# Reshaping a minibinder against an NAD(P)H dehydrogenase

Our site's most distinctive residue is a phenylalanine on a strand, flanked by valine and methionine, with charged helices and loops nearby. It belongs to an actinomycete NAD(P)H dehydrogenase (quinone), and our binder is a helical protein of 94 residues. Every structure and outcome here is computed, and none has been confirmed by experiment.

Target sequence: MLPLASVAAMQGRIAMYHALGEGVSPIKLKTVASAVFTRPEIATVGVSQAAIDDGEVPARTVMLPLNTNPRAKMSGLRRGFVKIFCRPATGVVIGGVVVAPNGSELILPIAIAVQNNLTVNDLAATFSVYPSLTGSITEAARQLMRHDDLD

Starting binder: HHHSSAANVTEASAEAFFRKAEPDASDDRIKRRTRKVMRALKTGDPKDVLKAIENIQEANNPDSGVTAEEIATLLQAIKEAHPGVQEKIYDMYQ

Predicted starting complex, target first:
Amino acid sequence: MLPLASVAAMQGRIAMYHALGEGVSPIKLKTVASAVFTRPEIATVGVSQAAIDDGEVPARTVMLPLNTNPRAKMSGLRRGFVKIFCRPATGVVIGGVVVAPNGSELILPIAIAVQNNLTVNDLAATFSVYPSLTGSITEAARQLMRHDDLD
Amino acid sequence: HHHSSAANVTEASAEAFFRKAEPDASDDRIKRRTRKVMRALKTGDPKDVLKAIENIQEANNPDSGVTAEEIATLLQAIKEAHPGVQEKIYDMYQ
Repeated sequence: MLPLASVAAMQGRIAMYHALGEGVSPIKLKTVASAVFTRPEIATVGVSQAAIDDGEVPARTVMLPLNTNPRAKMSGLRRGFVKIFCRPATGVVIGGVVVAPNGSELILPIAIAVQNNLTVNDLAATFSVYPSLTGSITEAARQLMRHDDLD
Repeated sequence: HHHSSAANVTEASAEAFFRKAEPDASDDRIKRRTRKVMRALKTGDPKDVLKAIENIQEANNPDSGVTAEEIATLLQAIKEAHPGVQEKIYDMYQ
């Protein structure tokens, strides 16, 4: 699918990141189905912010309020947010949170990413319907991309 | 409503939940997870409550010893203890 040069560059970057993490066992990520704290919904998947804050799981994190989303503005949604958590070096998605109406519908892209070891780059490169609430998921992932990945 | 386990969440019952969810976890990990629930119940602070919800929902995974029903019951207990907190969580980052 990808050109050979692009695949080789990506593989070299991943190998460098793993070498920088040498001596630390990879976090064993369980495929975690989310449970929803009902109305309004709080949907989560993967590792928690609490585990990251406790130092149990190294991660880069982002929080993006939904009130900046064009679809949210159209419907008057002023509340709620998305979080994405990823491995520090590789950007592999390890968890996330959606606090929103229909959060249980919106968490699935993050859950698929966790289940399949997709990266924030993979999420960011996936086109969302414009305007859509899922656009905040891809935008949050884009904010987690490393500088040299934005090219 | 005496049939709700929400009214009876104790440190012991929360600890039992996490031990069942992770039978092989260290005592320190179980105590940390339990304290997050107890802190949320005590304070009702939206950040503490959100951390507790995430902590409990982490037990919803294939390796867990608890059922989805047990998870939902504990989450309901937190909701009942702090009826307005969910709205405050929506507003946390305004």

We compare each variant with the parent sequence, meaning the best design so far. Changes are always in the binder, and target residues are identified as such.

## p.Lys79Asn and p.Ile89Glu

Lys79 touches target Phe37 and hydrogen-bonds to target Thr38, while Ile89 nestles against the target's Ile42, Phe81 and Val99. The modelled interaction gets much weaker, with no reliable pose. Placing a charge in that greasy patch is plausibly costly, though the asparagine may contribute.

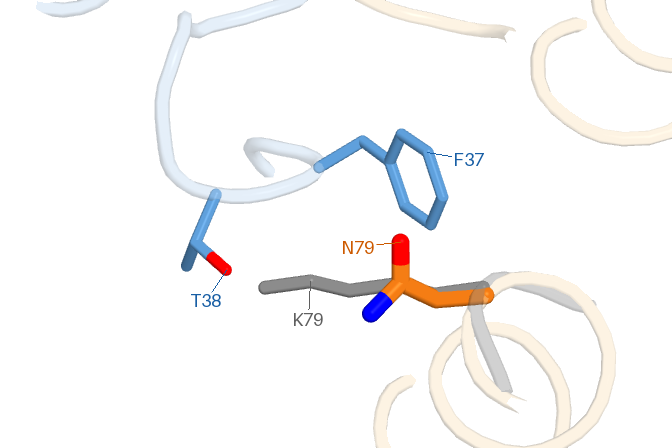
The p.Lys79Asn change on the parent's pose near target Phe37 and Thr38, with the old side chain gray, the new orange and target residues blue. These views use one predicted model apiece and draw its polar contacts as dashes; the text goes by what most predictions agree on, which may be fewer bonds.

## p.Gln86Ala

Gln86 lies against target Phe37 and hydrogen-bonds to the target backbone there and at Pro40. Alanine is predicted to strengthen binding, and this variant becomes the parent sequence. Ala86 rests on target Thr38, and binder Asn60 gains a backbone hydrogen bond with target Val32. A small side chain may let the helix settle more comfortably against this loop.

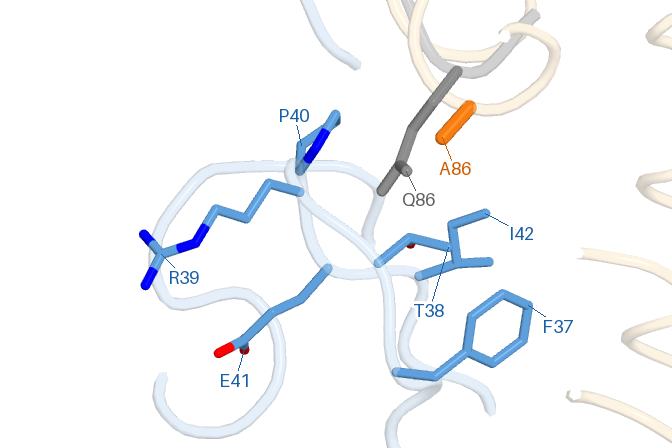
The p.Gln86Ala change beside target Phe37, Thr38 and Pro40.

## p.Arg29Val and p.Tyr93Phe

Arg29 forms a salt bridge with target Glu56. Tyr93 lies on the target's Met63, Phe81 and Lys83, hydrogen-bonding to the lysine. Predicted binding weakens sharply, and the binder's placement becomes uncertain. Losing either the charge or the hydroxyl could be responsible.

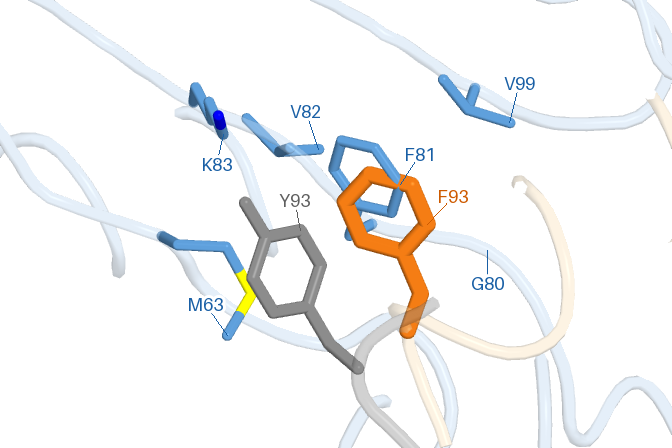
The p.Tyr93Phe change on the parent's pose, near target Met63, Phe81 and Lys83.

## p.Arg32Gln and p.Glu54Arg

Arg32 also pairs with target Glu56, while Glu54 touches the target's Ser48 and Val97 and hydrogen-bonds to its Gln49 backbone. Together, the changes leave a far weaker modelled interaction and no dependable pose. One removes a salt bridge, and the other puts a bulky cation where an acid probably fits better.

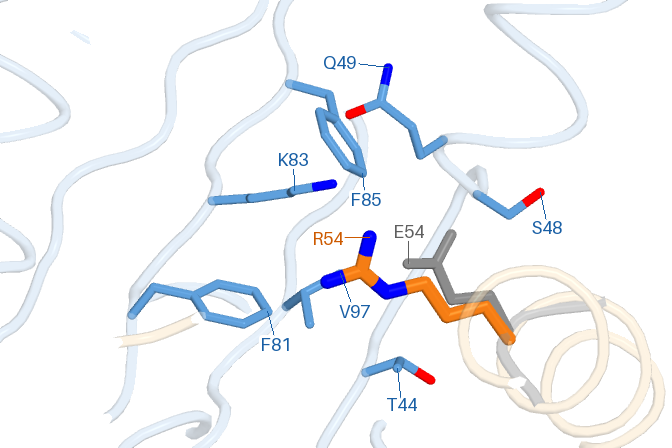
The p.Glu54Arg change on the parent's pose, near target Ser48, Gln49 and Val97.

## p.Leu50Met and p.Asn60Leu

Leu50 leans on target Phe81, and Asn60 hydrogen-bonds to the target's Ser34 and Val32 backbone. This pair is predicted to weaken binding greatly, leaving the complex poorly defined. Leucine cannot make side-chain hydrogen bonds and methionine is more flexible than leucine, so both changes are suspects.

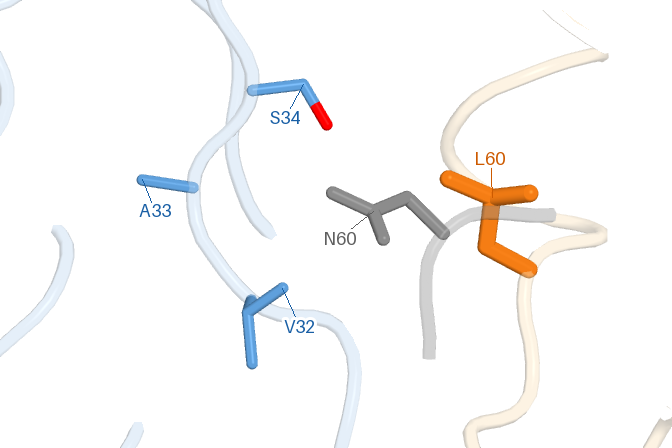
The p.Asn60Leu change on the parent's pose, near target Val32 and Ser34.

## p.Glu54Asp and p.Tyr93Phe

Glu54 reaches the target's Gln49 backbone, and Tyr93 bonds to target Lys83. Conservative as the changes look, the modelled interaction gets much weaker and no convincing arrangement emerges. Both variants carrying Phe93 fare badly, suggesting that the hydroxyl matters, but the shortened acid could also be at fault.

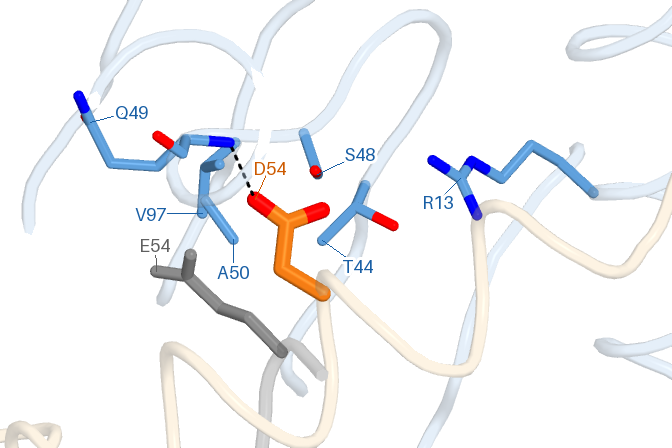
The p.Glu54Asp change near target Ser48, Gln49 and Val97.

## p.Arg29Gly and p.Asp91Ser

Arg29 pairs with target Glu56, and Asp91 with target Arg79. We see a large drop in predicted binding, without a trustworthy pose. Removing both salt bridges is a likely cause, and glycine may also loosen its helix.

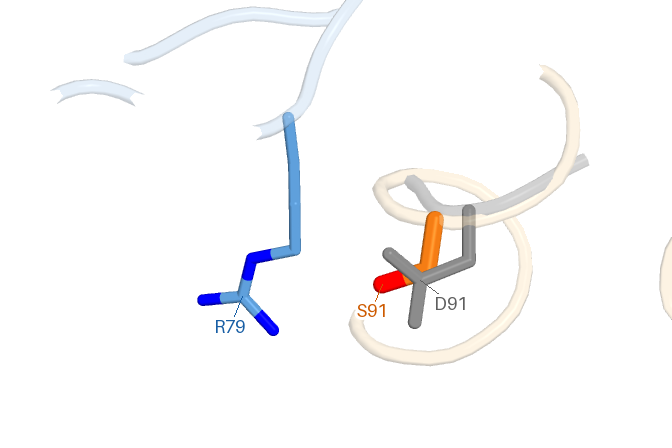
The p.Asp91Ser change beside target Arg79.

## p.Lys79Ala and p.Tyr90Phe

Lys79 now rests on target Thr38. Tyr90 touches the target's Pro40, Leu77, Arg79, Gly80 and Pro101, with a backbone hydrogen bond to that glycine. The modelled interaction gets far weaker, and the docking is uncertain. Alanine may be too short to cover target Thr38, although we cannot separate that from the ring change.

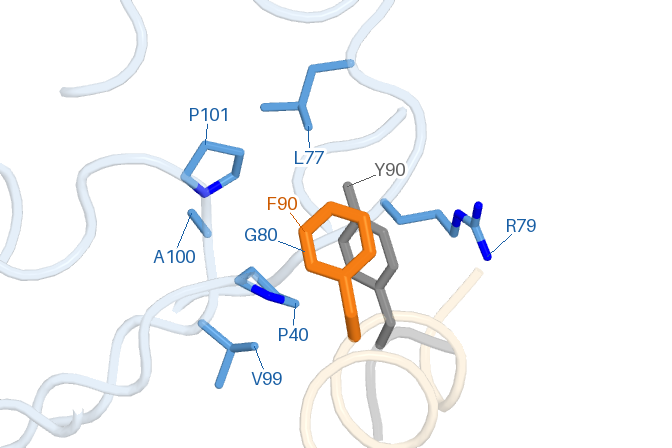
The p.Tyr90Phe change near target Pro40, Arg79, Gly80 and Pro101.

## p.Glu58Asp and p.Pro62Glu

Glu58 hydrogen-bonds to target Ser48, and Pro62 touches target Lys30. Predicted binding is essentially unchanged, so the parent sequence stays. Asp58 only grazes the target's Lys30 and Gly46, and Glu62 finds no lasting partner. A new hydrogen bond from binder Glu54 to the target's Ala50 backbone may offset the losses.

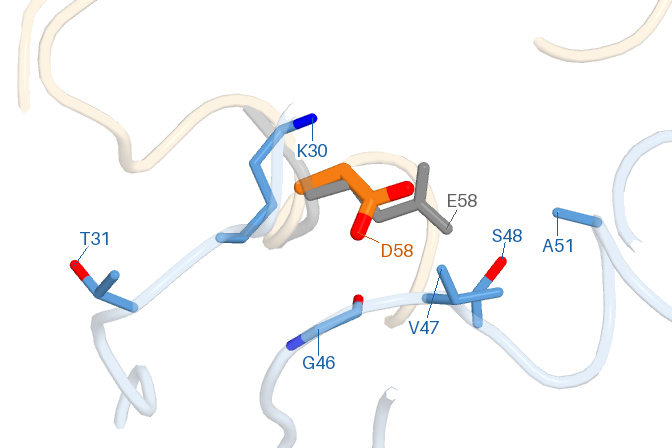
The p.Glu58Asp change near target Lys30, Gly46 and Ser48.

## p.Lys79Arg

Lys79 sits against target Thr38. With arginine, the modelled interaction holds steady, and we keep the parent sequence. The new side chain touches target Phe37 and hydrogen-bonds to target Thr38, but binder Asn60 loses its hydrogen bonds. Gains and losses seem to cancel.

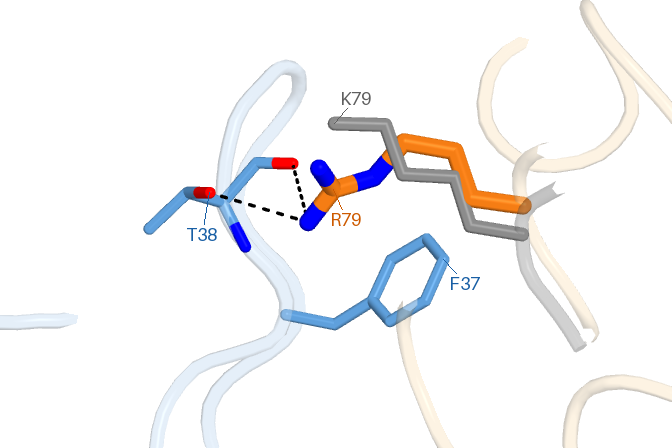
The p.Lys79Arg change beside target Phe37 and Thr38.

## p.Asn55Arg and p.Lys79Phe

Asn55 has no consistent target partner, and Lys79 touches target Thr38. These changes are predicted to strengthen binding greatly, giving us a new parent sequence. Arg55 lies across the target's Ala50 and Ala51 and forms salt bridges with its Asp54 and Glu56. Phe79 covers target Val36 and Thr38, and binder Arg33 also engages target Glu56. Charge pairing and nonpolar burial may both contribute.

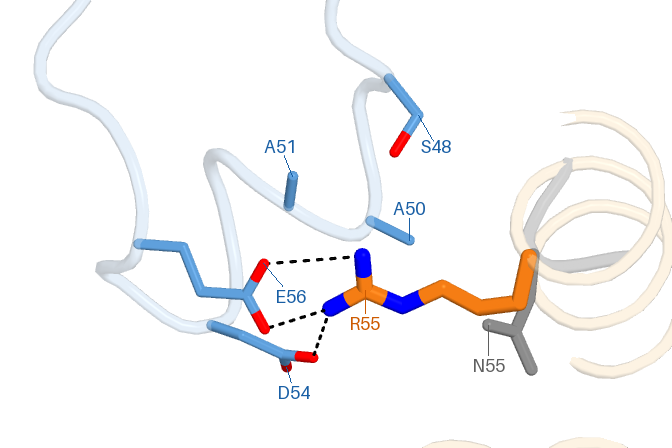
The p.Asn55Arg change near target Ala50, Ala51, Asp54 and Glu56, with the old binder laid onto the new pose.

## p.Glu69Gln and p.Glu87Phe

Glu69 just brushes target Leu4, while Glu87 forms a salt bridge with target Arg79. The modelled interaction gets much weaker. The binder adopts a different pose, with Gln69 disengaged and Phe87 against the target's Pro40, Arg79, Gly80, Phe81 and Val99. The lost salt bridge may have helped orient the binder.

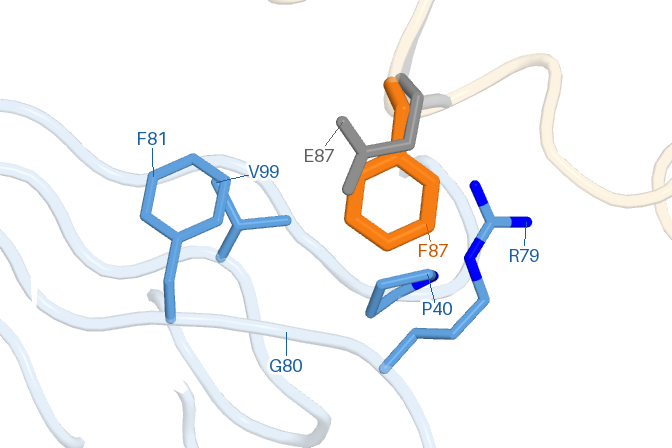
The p.Glu87Phe change near target Pro40, Arg79 and Phe81, with the old binder laid onto the new pose.

## p.Ala86Leu and p.Glu87Arg

Ala86 sits on target Thr38, and Glu87 pairs with target Arg79. Predicted binding falls steeply, with no settled pose. Leucine may crowd the loop where alanine helps, and the new arginine would probably repel the target's own.

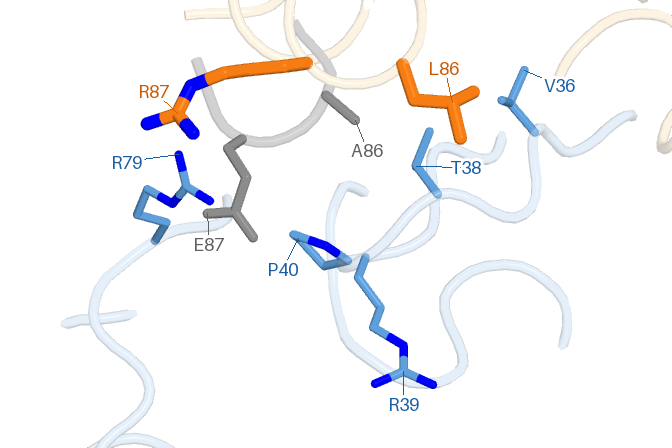
The p.Ala86Leu and p.Glu87Arg changes near target Thr38, Pro40 and Arg79.

## p.Arg33Tyr and p.Gln57Thr

Arg33 pairs with target Glu56, and Gln57 touches target Ser34 while hydrogen-bonding to target Thr44. The result is a far weaker modelled interaction. Thr57 keeps both contacts, whereas Tyr33 hardly reaches the target glutamate. That points toward the lost salt bridge, although threonine also suits a helix less well.

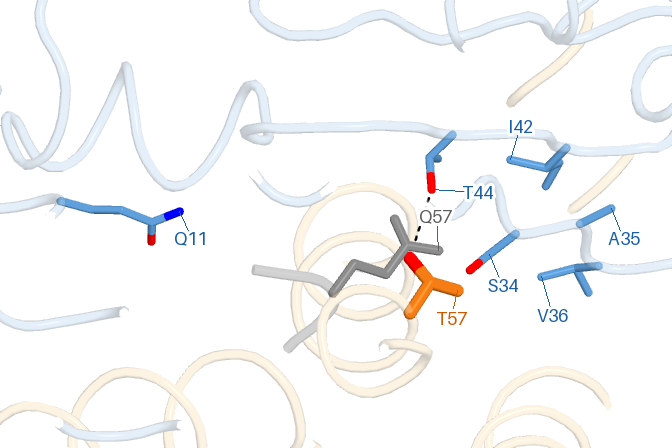
The p.Gln57Thr change near target Ser34 and Thr44.

## p.Arg55Asn and p.Phe79Glu

Arg55 bridges target Asp54 and Glu56, and Phe79 covers target Val36 and Thr38. Replacing them is predicted to weaken binding. Asn55 only skims the target's Ser48 and Ala50, while Glu79 lies against its Pro3 and Leu4. Lost charge pairing and lost nonpolar cover could each explain this.

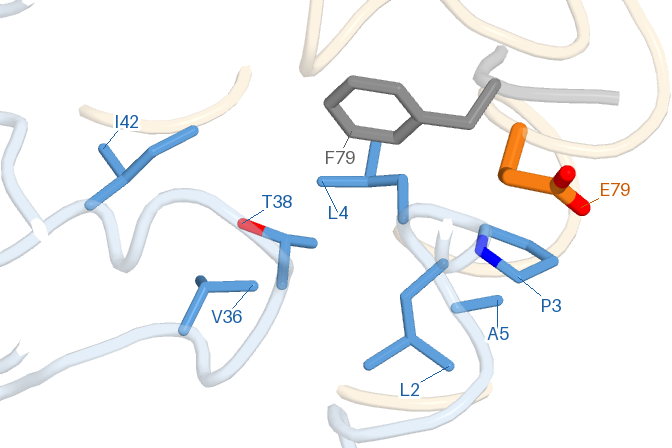
The p.Phe79Glu change near target Pro3, Leu4, Val36 and Thr38.

## p.Glu58Gln and p.Asp91Gly

Glu58 hydrogen-bonds to target Ser48, and Asp91 pairs with target Arg79. Here the modelled interaction gets weaker. Gln58 bonds instead to the target's Gly46 backbone, and Gly91 scarcely meets the target arginine. Since an earlier variant tolerates losing the serine contact, the missing salt bridge seems the likelier cause.

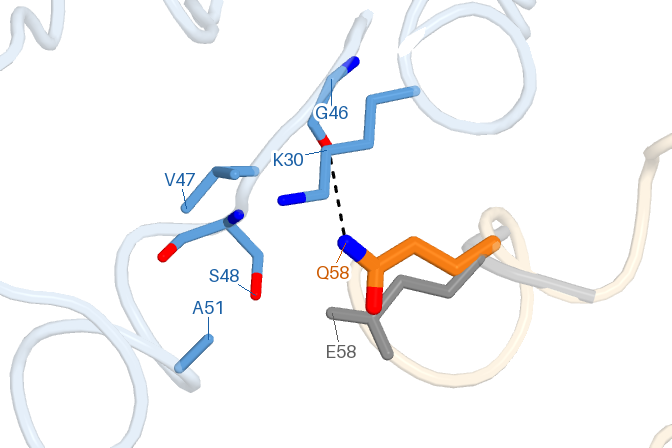
The p.Glu58Gln change near target Gly46 and Ser48.

## p.Glu22Asp and p.Tyr90Ala

Glu22 lies in a loop without a regular target contact. Tyr90 touches the target's Pro40, Arg79, Gly80 and Pro101. The modelled interaction gets stronger, and both changes carry forward. Asp22 remains unengaged, while Ala90 still touches target Pro40 and Arg79 and keeps the backbone hydrogen bond to target Gly80. Binder Arg32 gains a salt bridge with target Asp54. Less bulk may let the binder reseat, though neither change is tested alone.

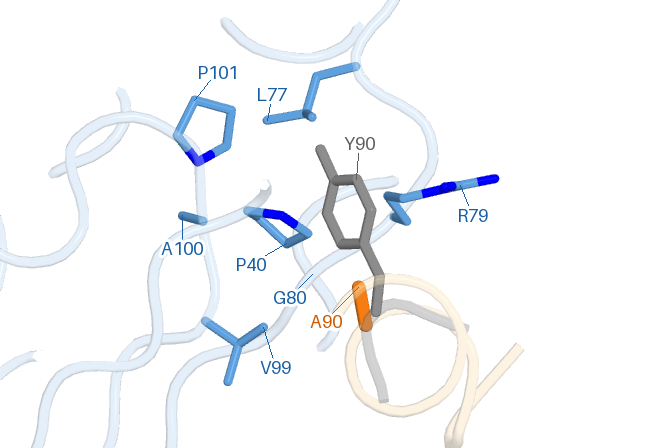
The p.Tyr90Ala change near target Pro40, Arg79 and Gly80.

## What this target wants

That last variant is our best overall, with a confidently modelled interface and much stronger predicted binding than the start. It carries p.Glu22Asp, p.Asn55Arg, p.Lys79Phe, p.Gln86Ala and p.Tyr90Ala.

Final binder: HHHSSAANVTEASAEAFFRKADPDASDDRIKRRTRKVMRALKTGDPKDVLKAIERIQEANNPDSGVTAEEIATLLQAIFEAHPGVAEKIADMYQ

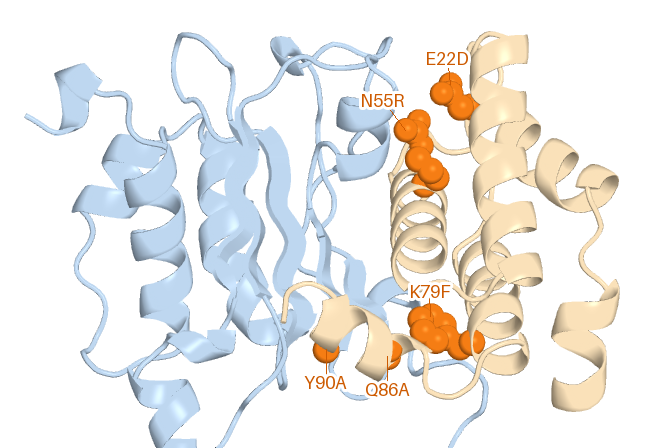
The final complex, with the target pale blue, the binder pale orange and side chains that differ from the start as orange spheres.

Most changes come in pairs, so individual preferences are inferences. The predictions favor arginines at binder positions 32, 33 and 55, facing target Asp54 and Glu56, and acids at binder positions 87 and 91, facing target Arg79. They favor nonpolar cover from binder Phe79 over target Val36, Thr38 and Ile42, and from binder Ile89 over target Phe81 and Val99.

The favored design also keeps binder Tyr93 bonded to target Lys83 and binder Glu54 reaching the target backbone, with alanines at binder positions 86 and 90 against the target's loops. The predictions argue against removing or reversing those charges, putting acids on the nonpolar patches, and adding bulk at binder position 86.